Mutating a minibinder against a DUF3842 family protein

The target was a DUF3842 family protein from Desulfobacterales.

Target sequence: MKKVICVIDGQGGNIGATLIKYIKTAFENETEIIALGTNAIATSQMLRAGAHKGASGDDAVCRTVMKADCIVAPVSITWANAMLGEVTARLAEAVMDSPALKVLLPLTQENVEIVGVVNEPLPHLVQMAVAGKIREVLRPDETARKVLREYIPERKRA

Starting binder sequence: QSLMDQLFGGDGGIIEFNPDDDDDEDEDRDFKKMTLLLARSEALQRKVAGIKNYDDVSDEIKQAFADFRRDKAEFQREYRERKARR

All structures and effects described here were computed from models of the binding interface, and none was measured.

1. G13P scored above the starting design. Gly13, in a binder loop, had only grazed the target's Gly54 and Ala55, whereas proline packed against the target's Ala60. Proline adds a small nonpolar ring and restricts a backbone that glycine leaves flexible, and either property could have helped. This variant became the working design.

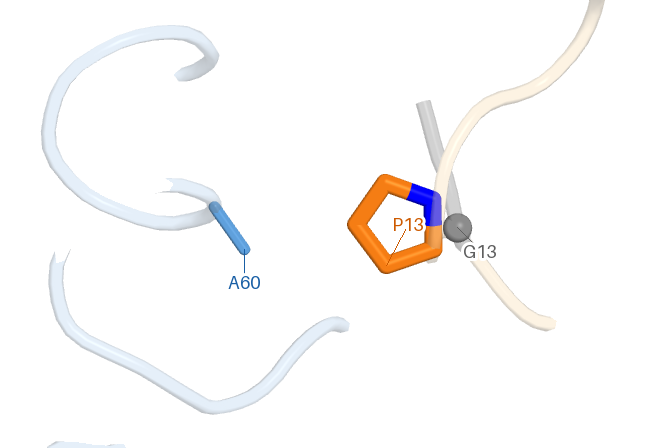
G13P beside the target's Ala60, with the old side chain in gray, the new one in orange and target residues in blue. Dashes in these pictures mark polar contacts in a single prediction; the description keeps to bonds found in a majority of the models.

2. I14F was predicted to strengthen binding. Isoleucine at this loop position had rested against only Lys53 of the target, while phenylalanine also reached Ile34, Gly54, Ala55 and Thr64. The larger ring probably covered a patch that isoleucine had left open. Nearby, the binder's Pro13 shifted from the target's Ala60 to Ala55, and the binder's Phe17 gained packing against the target's Arg48 but lost a backbone hydrogen bond to its His52. The mutation joined G13P in the working design.

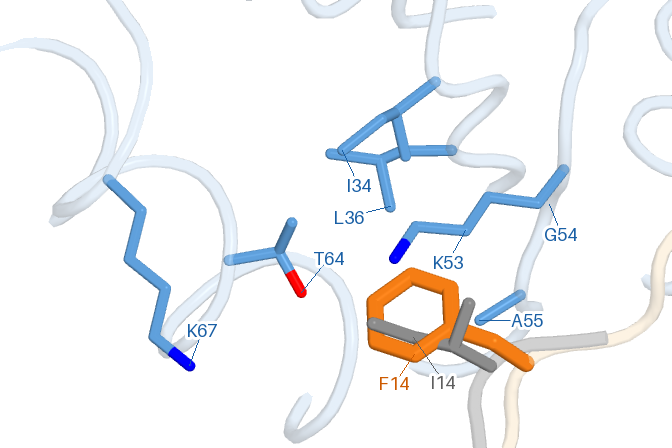
I14F among target residues including Ile34, Lys53, Gly54, Ala55 and Thr64.

3. L38K scored far below the working design. Leu38, on the binder's second helix, had nestled among the target's Ala40, Thr43, Ser44, Ala55 and Ser56. The lysine variant could not be placed reliably on the target, so its contacts were unknown. A likely cause was the cost of burying a charge among small, neutral residues. Leucine stayed.

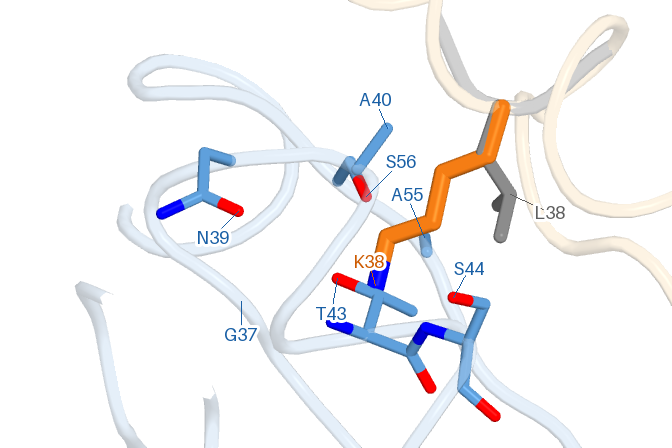
L38K laid onto the earlier design's pose, near the target's Ala40, Thr43, Ser44, Ala55 and Ser56.

4. E42T left predicted binding about the same. Glu42, on the binder's second helix, had hydrogen-bonded to the backbone of the target's Ala40 and lain against its Gly57. Threonine kept only the Gly57 contact, which suggested that the hydrogen bond was worth little on balance, perhaps because water could satisfy the same groups. The mutation was not kept.

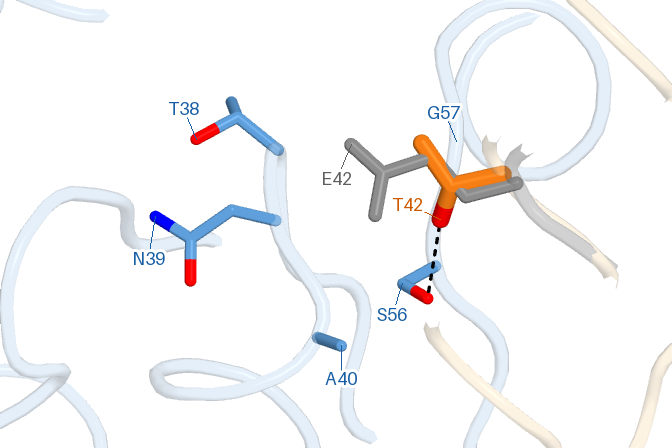
E42T with the target's Thr38, Asn39, Ala40, Ser56 and Gly57.

5. With F17D, the modelled interaction got much weaker. The binder's loop residue Phe17 had covered the target's Leu47 and Arg48. Aspartate lost both contacts, although the backbone hydrogen bond to the target's His52 returned and several neighbouring contacts shifted. A short, charged side chain was apparently a poor substitute for a ring lying over leucine and the hydrocarbon stretch of arginine. Phenylalanine was retained.

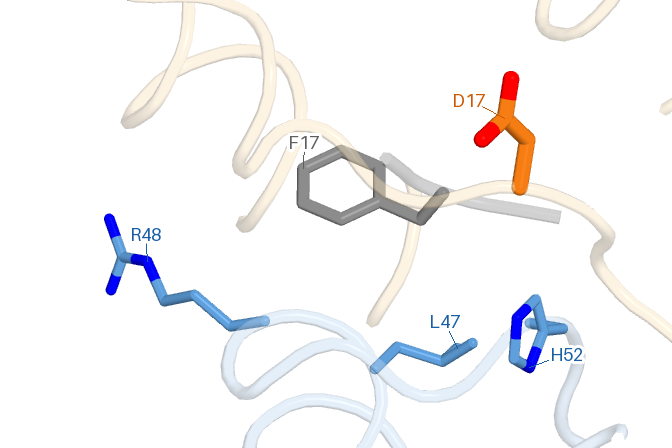
F17D next to the target's Leu47, Arg48 and His52.

6. I15E scored about level with the working design. Both residues made the same backbone-to-backbone hydrogen bond from the binder loop to the target's Gly54, a bond that needs no particular side chain. Elsewhere, the binder gained packing against the target's Lys53 and Ala40, while its Phe17 lost contact with the target's Leu47. Isoleucine stayed.

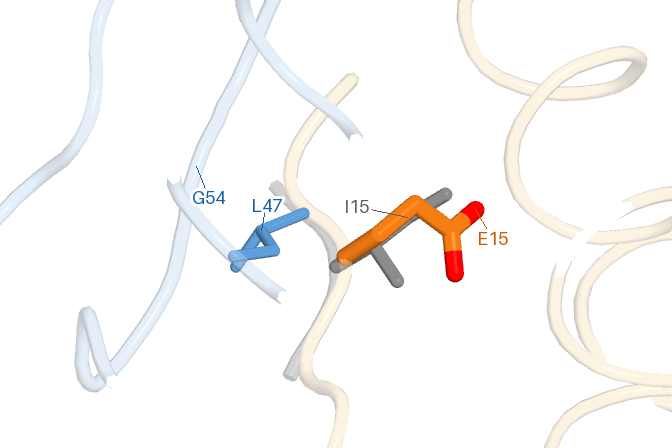
I15E near the target's Leu47 and Gly54.

7. S2D made no appreciable difference to predicted binding. Near the binder's N terminus, serine's hydrogen bond to the target's Arg63 became a salt bridge from aspartate. Charge pairs near a flexible chain end often give little net gain because they compete with water, which may have applied here. The mutation was set aside.

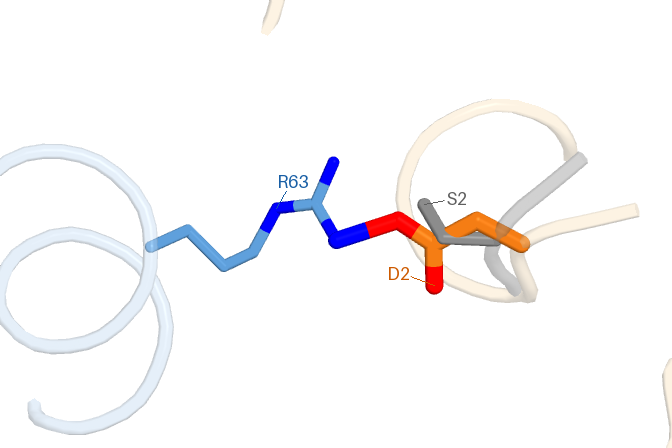
S2D alongside the target's Arg63.

8. Q1P left the modelled interaction essentially unchanged. Neither glutamine nor proline at the binder's first position made a lasting contact with the target, so there was presumably little to gain or lose. Glutamine remained.

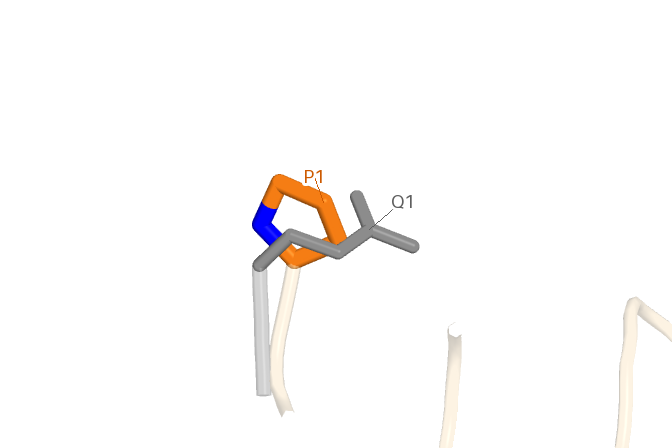
Q1P, with no target residue close enough to be drawn.

9. F14V was predicted to impair binding severely. Valine touched only the target's Lys53, giving up the ring's contacts with Ile34, Gly54, Ala55 and Thr64. The binder's Pro13 moved back to the target's Ala60, and the binder's Phe17 came away from the target's Arg48. This largely reversed step 2 and supported the idea that the patch needed more reach than valine or isoleucine offered. Phenylalanine was kept.

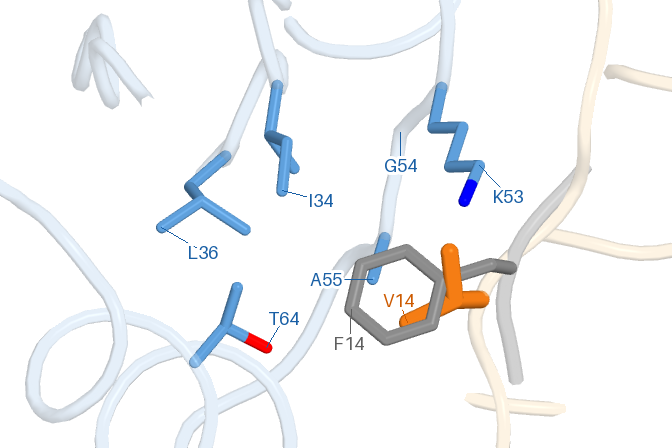
F14V with the target's Ile34, Leu36, Lys53, Gly54, Ala55 and Thr64.

10. R82K scored about the same as the working design. It exchanged one positive side chain for another on the binder's third helix, and neither engaged the target consistently. It was not carried forward.

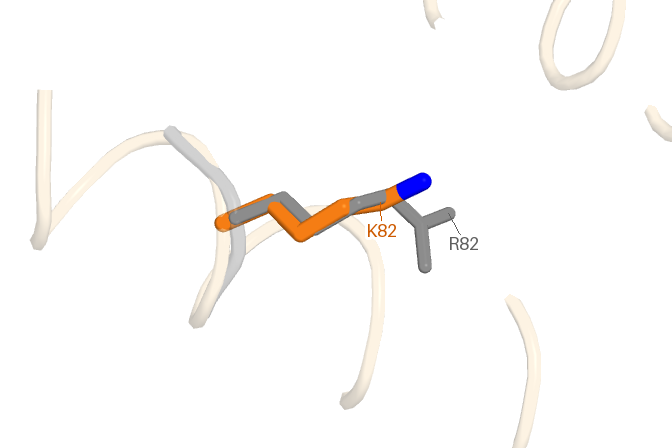
R82K, with no target residue within drawing distance.

11. With I15F, predicted binding held roughly steady. The loop's backbone hydrogen bond to the target's Gly54 persisted. The binder's second helix picked up contacts with the target's Asn39 and Ala40, while the binder's Phe17 lost its packing against the target's Arg48. With branched, acidic and aromatic residues faring alike, position 15 seemed to contribute mainly through its backbone. Isoleucine again stayed.

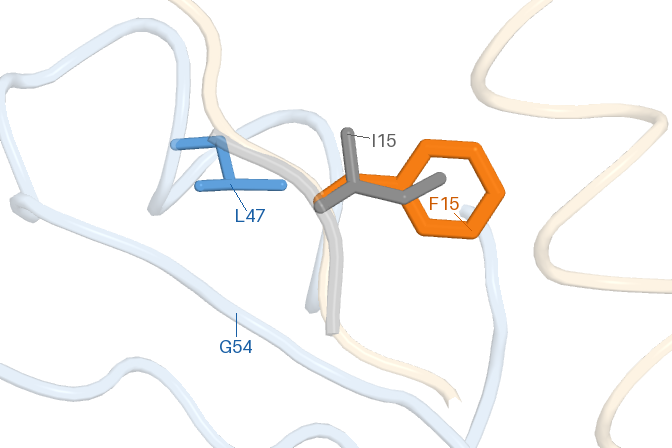
I15F beside the target's Leu47 and Gly54.

12. M34R was predicted to weaken binding. Met34, on the binder's second helix, had packed against the target's Ser44 and Leu47. Arginine kept the Leu47 contact and hydrogen-bonded to Ser44 and its backbone, and the binder's Glu27 gained a salt bridge to the target's Arg48. However, the binder's Phe17 and Thr35 lost packing against the target's Arg48 and Ser44, respectively. The new polar bonds probably failed to repay the lost packing and the cost of placing a charge beside leucine. Methionine was retained.

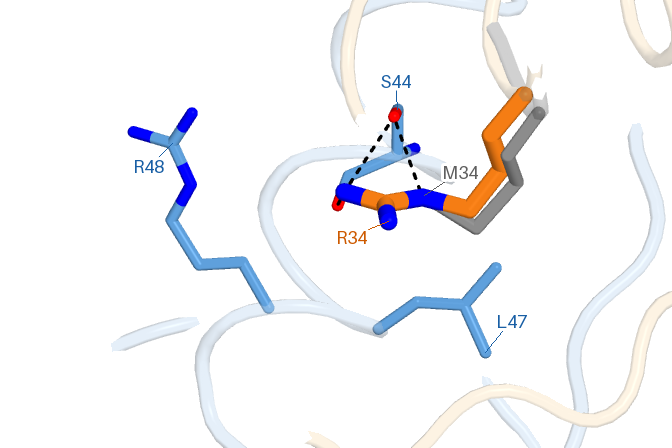
M34R with the target's Ser44, Leu47 and Arg48.

13. P13N scored below the working design. Proline had sat against the target's Ala55, whereas asparagine only brushed that residue and others nearby. A polar, more flexible residue seemed less able to hold the binder loop against this alanine-lined spot. The mutation was dropped.

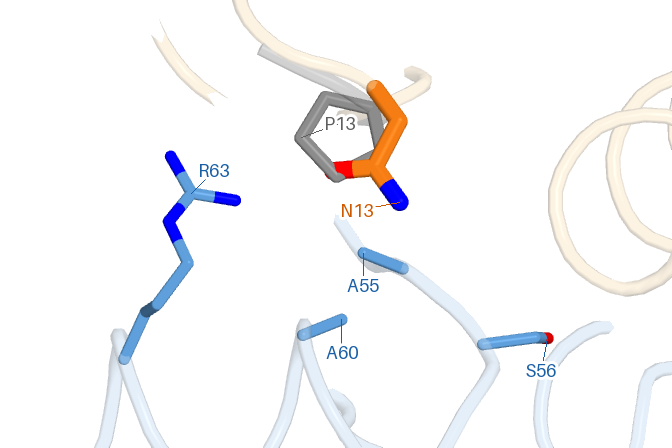
P13N near the target's Ala55, Ser56, Ala60 and Arg63.

14. With P13H, the modelled interaction got weaker. Histidine packed against the target's Ala60 in place of Ala55. Proline had also touched Ala60 when it helped in step 1, so the change of partner alone was an uncertain explanation. That proline outscored glycine, asparagine and histidine pointed to its rigid backbone or compact nonpolar shape, and it stayed.

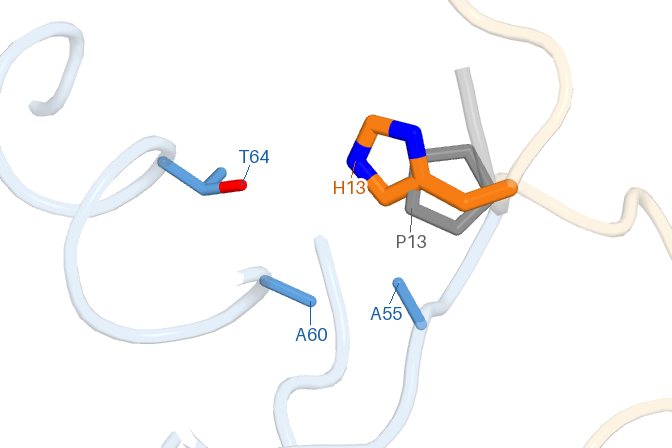
P13H with the target's Ala55, Ala60 and Thr64.

15. E42S had little effect on predicted binding. Serine replaced glutamate's hydrogen bond to the target's Ala40 backbone, and its packing against Gly57, with a hydrogen bond to the Gly57 backbone. Together with step 4, this suggested that binder position 42 tolerated polar residues of different lengths. Glutamate remained.

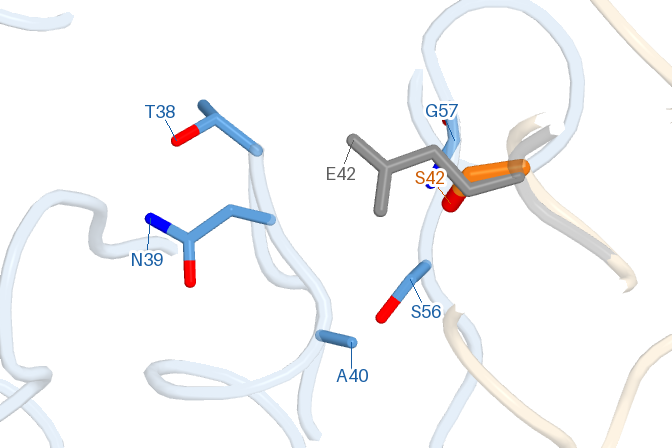
E42S beside the target's Thr38, Asn39, Ala40, Ser56 and Gly57.

16. M4K was predicted to impair binding. Met4, on the binder's first helix, had lain against both Asp59 and Arg63 of the target. Lysine still touched Asp59 and formed a salt bridge with it, but no longer packed against Arg63. Repulsion from that arginine, along with the lost packing, may have outweighed the new charge pair. The mutation was discarded.

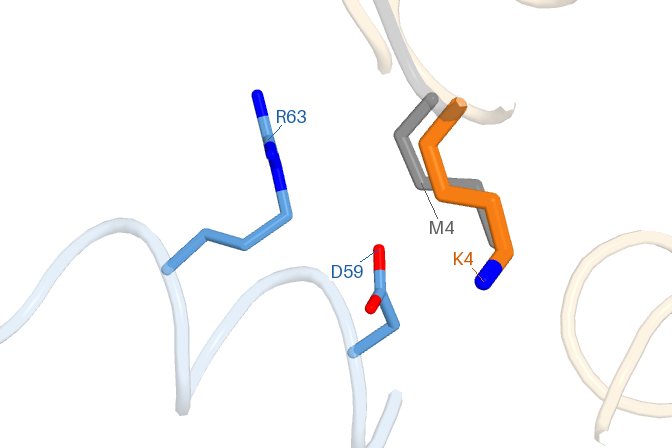
M4K next to the target's Asp59 and Arg63.

17. P19W scored below the working design. Both residues at this binder loop position packed against the target's Arg48, and the second helix even gained contacts with the target's Ala40 and Gln45. The contacts therefore did not explain the result, although proline may have helped to shape the loop. Proline was kept.

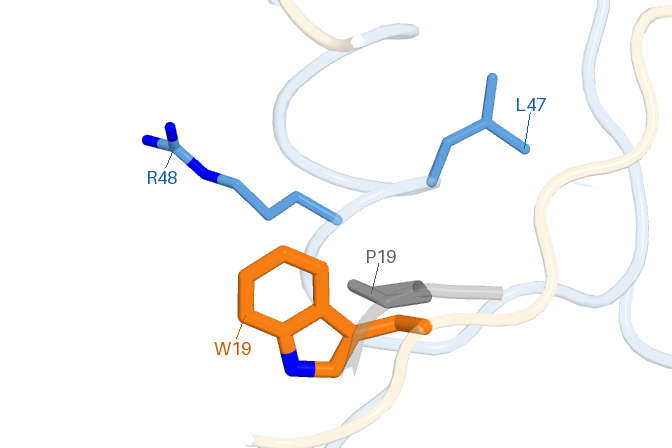
P19W near the target's Leu47 and Arg48.

18. F68W left the modelled interaction about as strong as before. This position on the binder's third helix made no persistent contact with the target with either aromatic residue, and the mutation was not adopted.

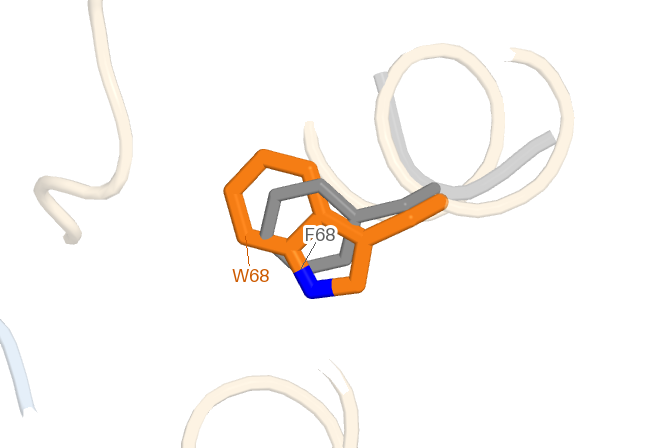
F68W, with no target residue near enough to be shown.

The best design was the one from step 2, carrying G13P and I14F. It scored far above the starting design, and its interface was predicted with confidence.

Final binder sequence: QSLMDQLFGGDGPFIEFNPDDDDDEDEDRDFKKMTLLLARSEALQRKVAGIKNYDDVSDEIKQAFADFRRDKAEFQREYRERKARR

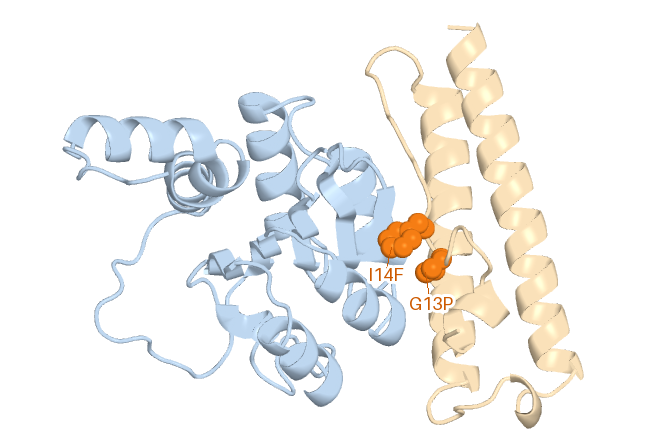
The whole final complex, with the target in pale blue, the binder in pale orange and the side chains changed by G13P and I14F as orange spheres.

Overall, the predictions favored nonpolar packing from the binder's loop and second helix. In the loop, they preferred proline at position 13 against the target's Ala55, and a large aromatic ring at 14 across the target's Ile34, Lys53, Gly54, Ala55 and Thr64. They also preferred phenylalanine at 17 over the target's Leu47 and Arg48, and proline over tryptophan at 19. On the helices, they favored uncharged, hydrophobic side chains: leucine at 38 among the target's small residues, methionine at 34 by the target's Ser44 and Leu47, and methionine at 4 across the target's Asp59 and Arg63.

Polar contacts completed the modelled interface. The binder's Asp5 paired with the target's Arg63, its Thr35 hydrogen-bonded to the target's Ser44, and its Gln45 bonded to the target backbone at Ser56, Asp59 and Ala60. These binder residues were never varied, nor was Phe31, which lay against the target's Ser44 and Arg48, so their importance remained untested. Binder positions 2, 15 and 42 tolerated the substitutions tried, as did 1, 68 and 82, which lacked steady contacts. The predictions argued against shrinking the ring at 14, replacing the loop prolines, or trading hydrophobic packing for a charge at 4, 17, 34 or 38, even where a new hydrogen bond or salt bridge formed.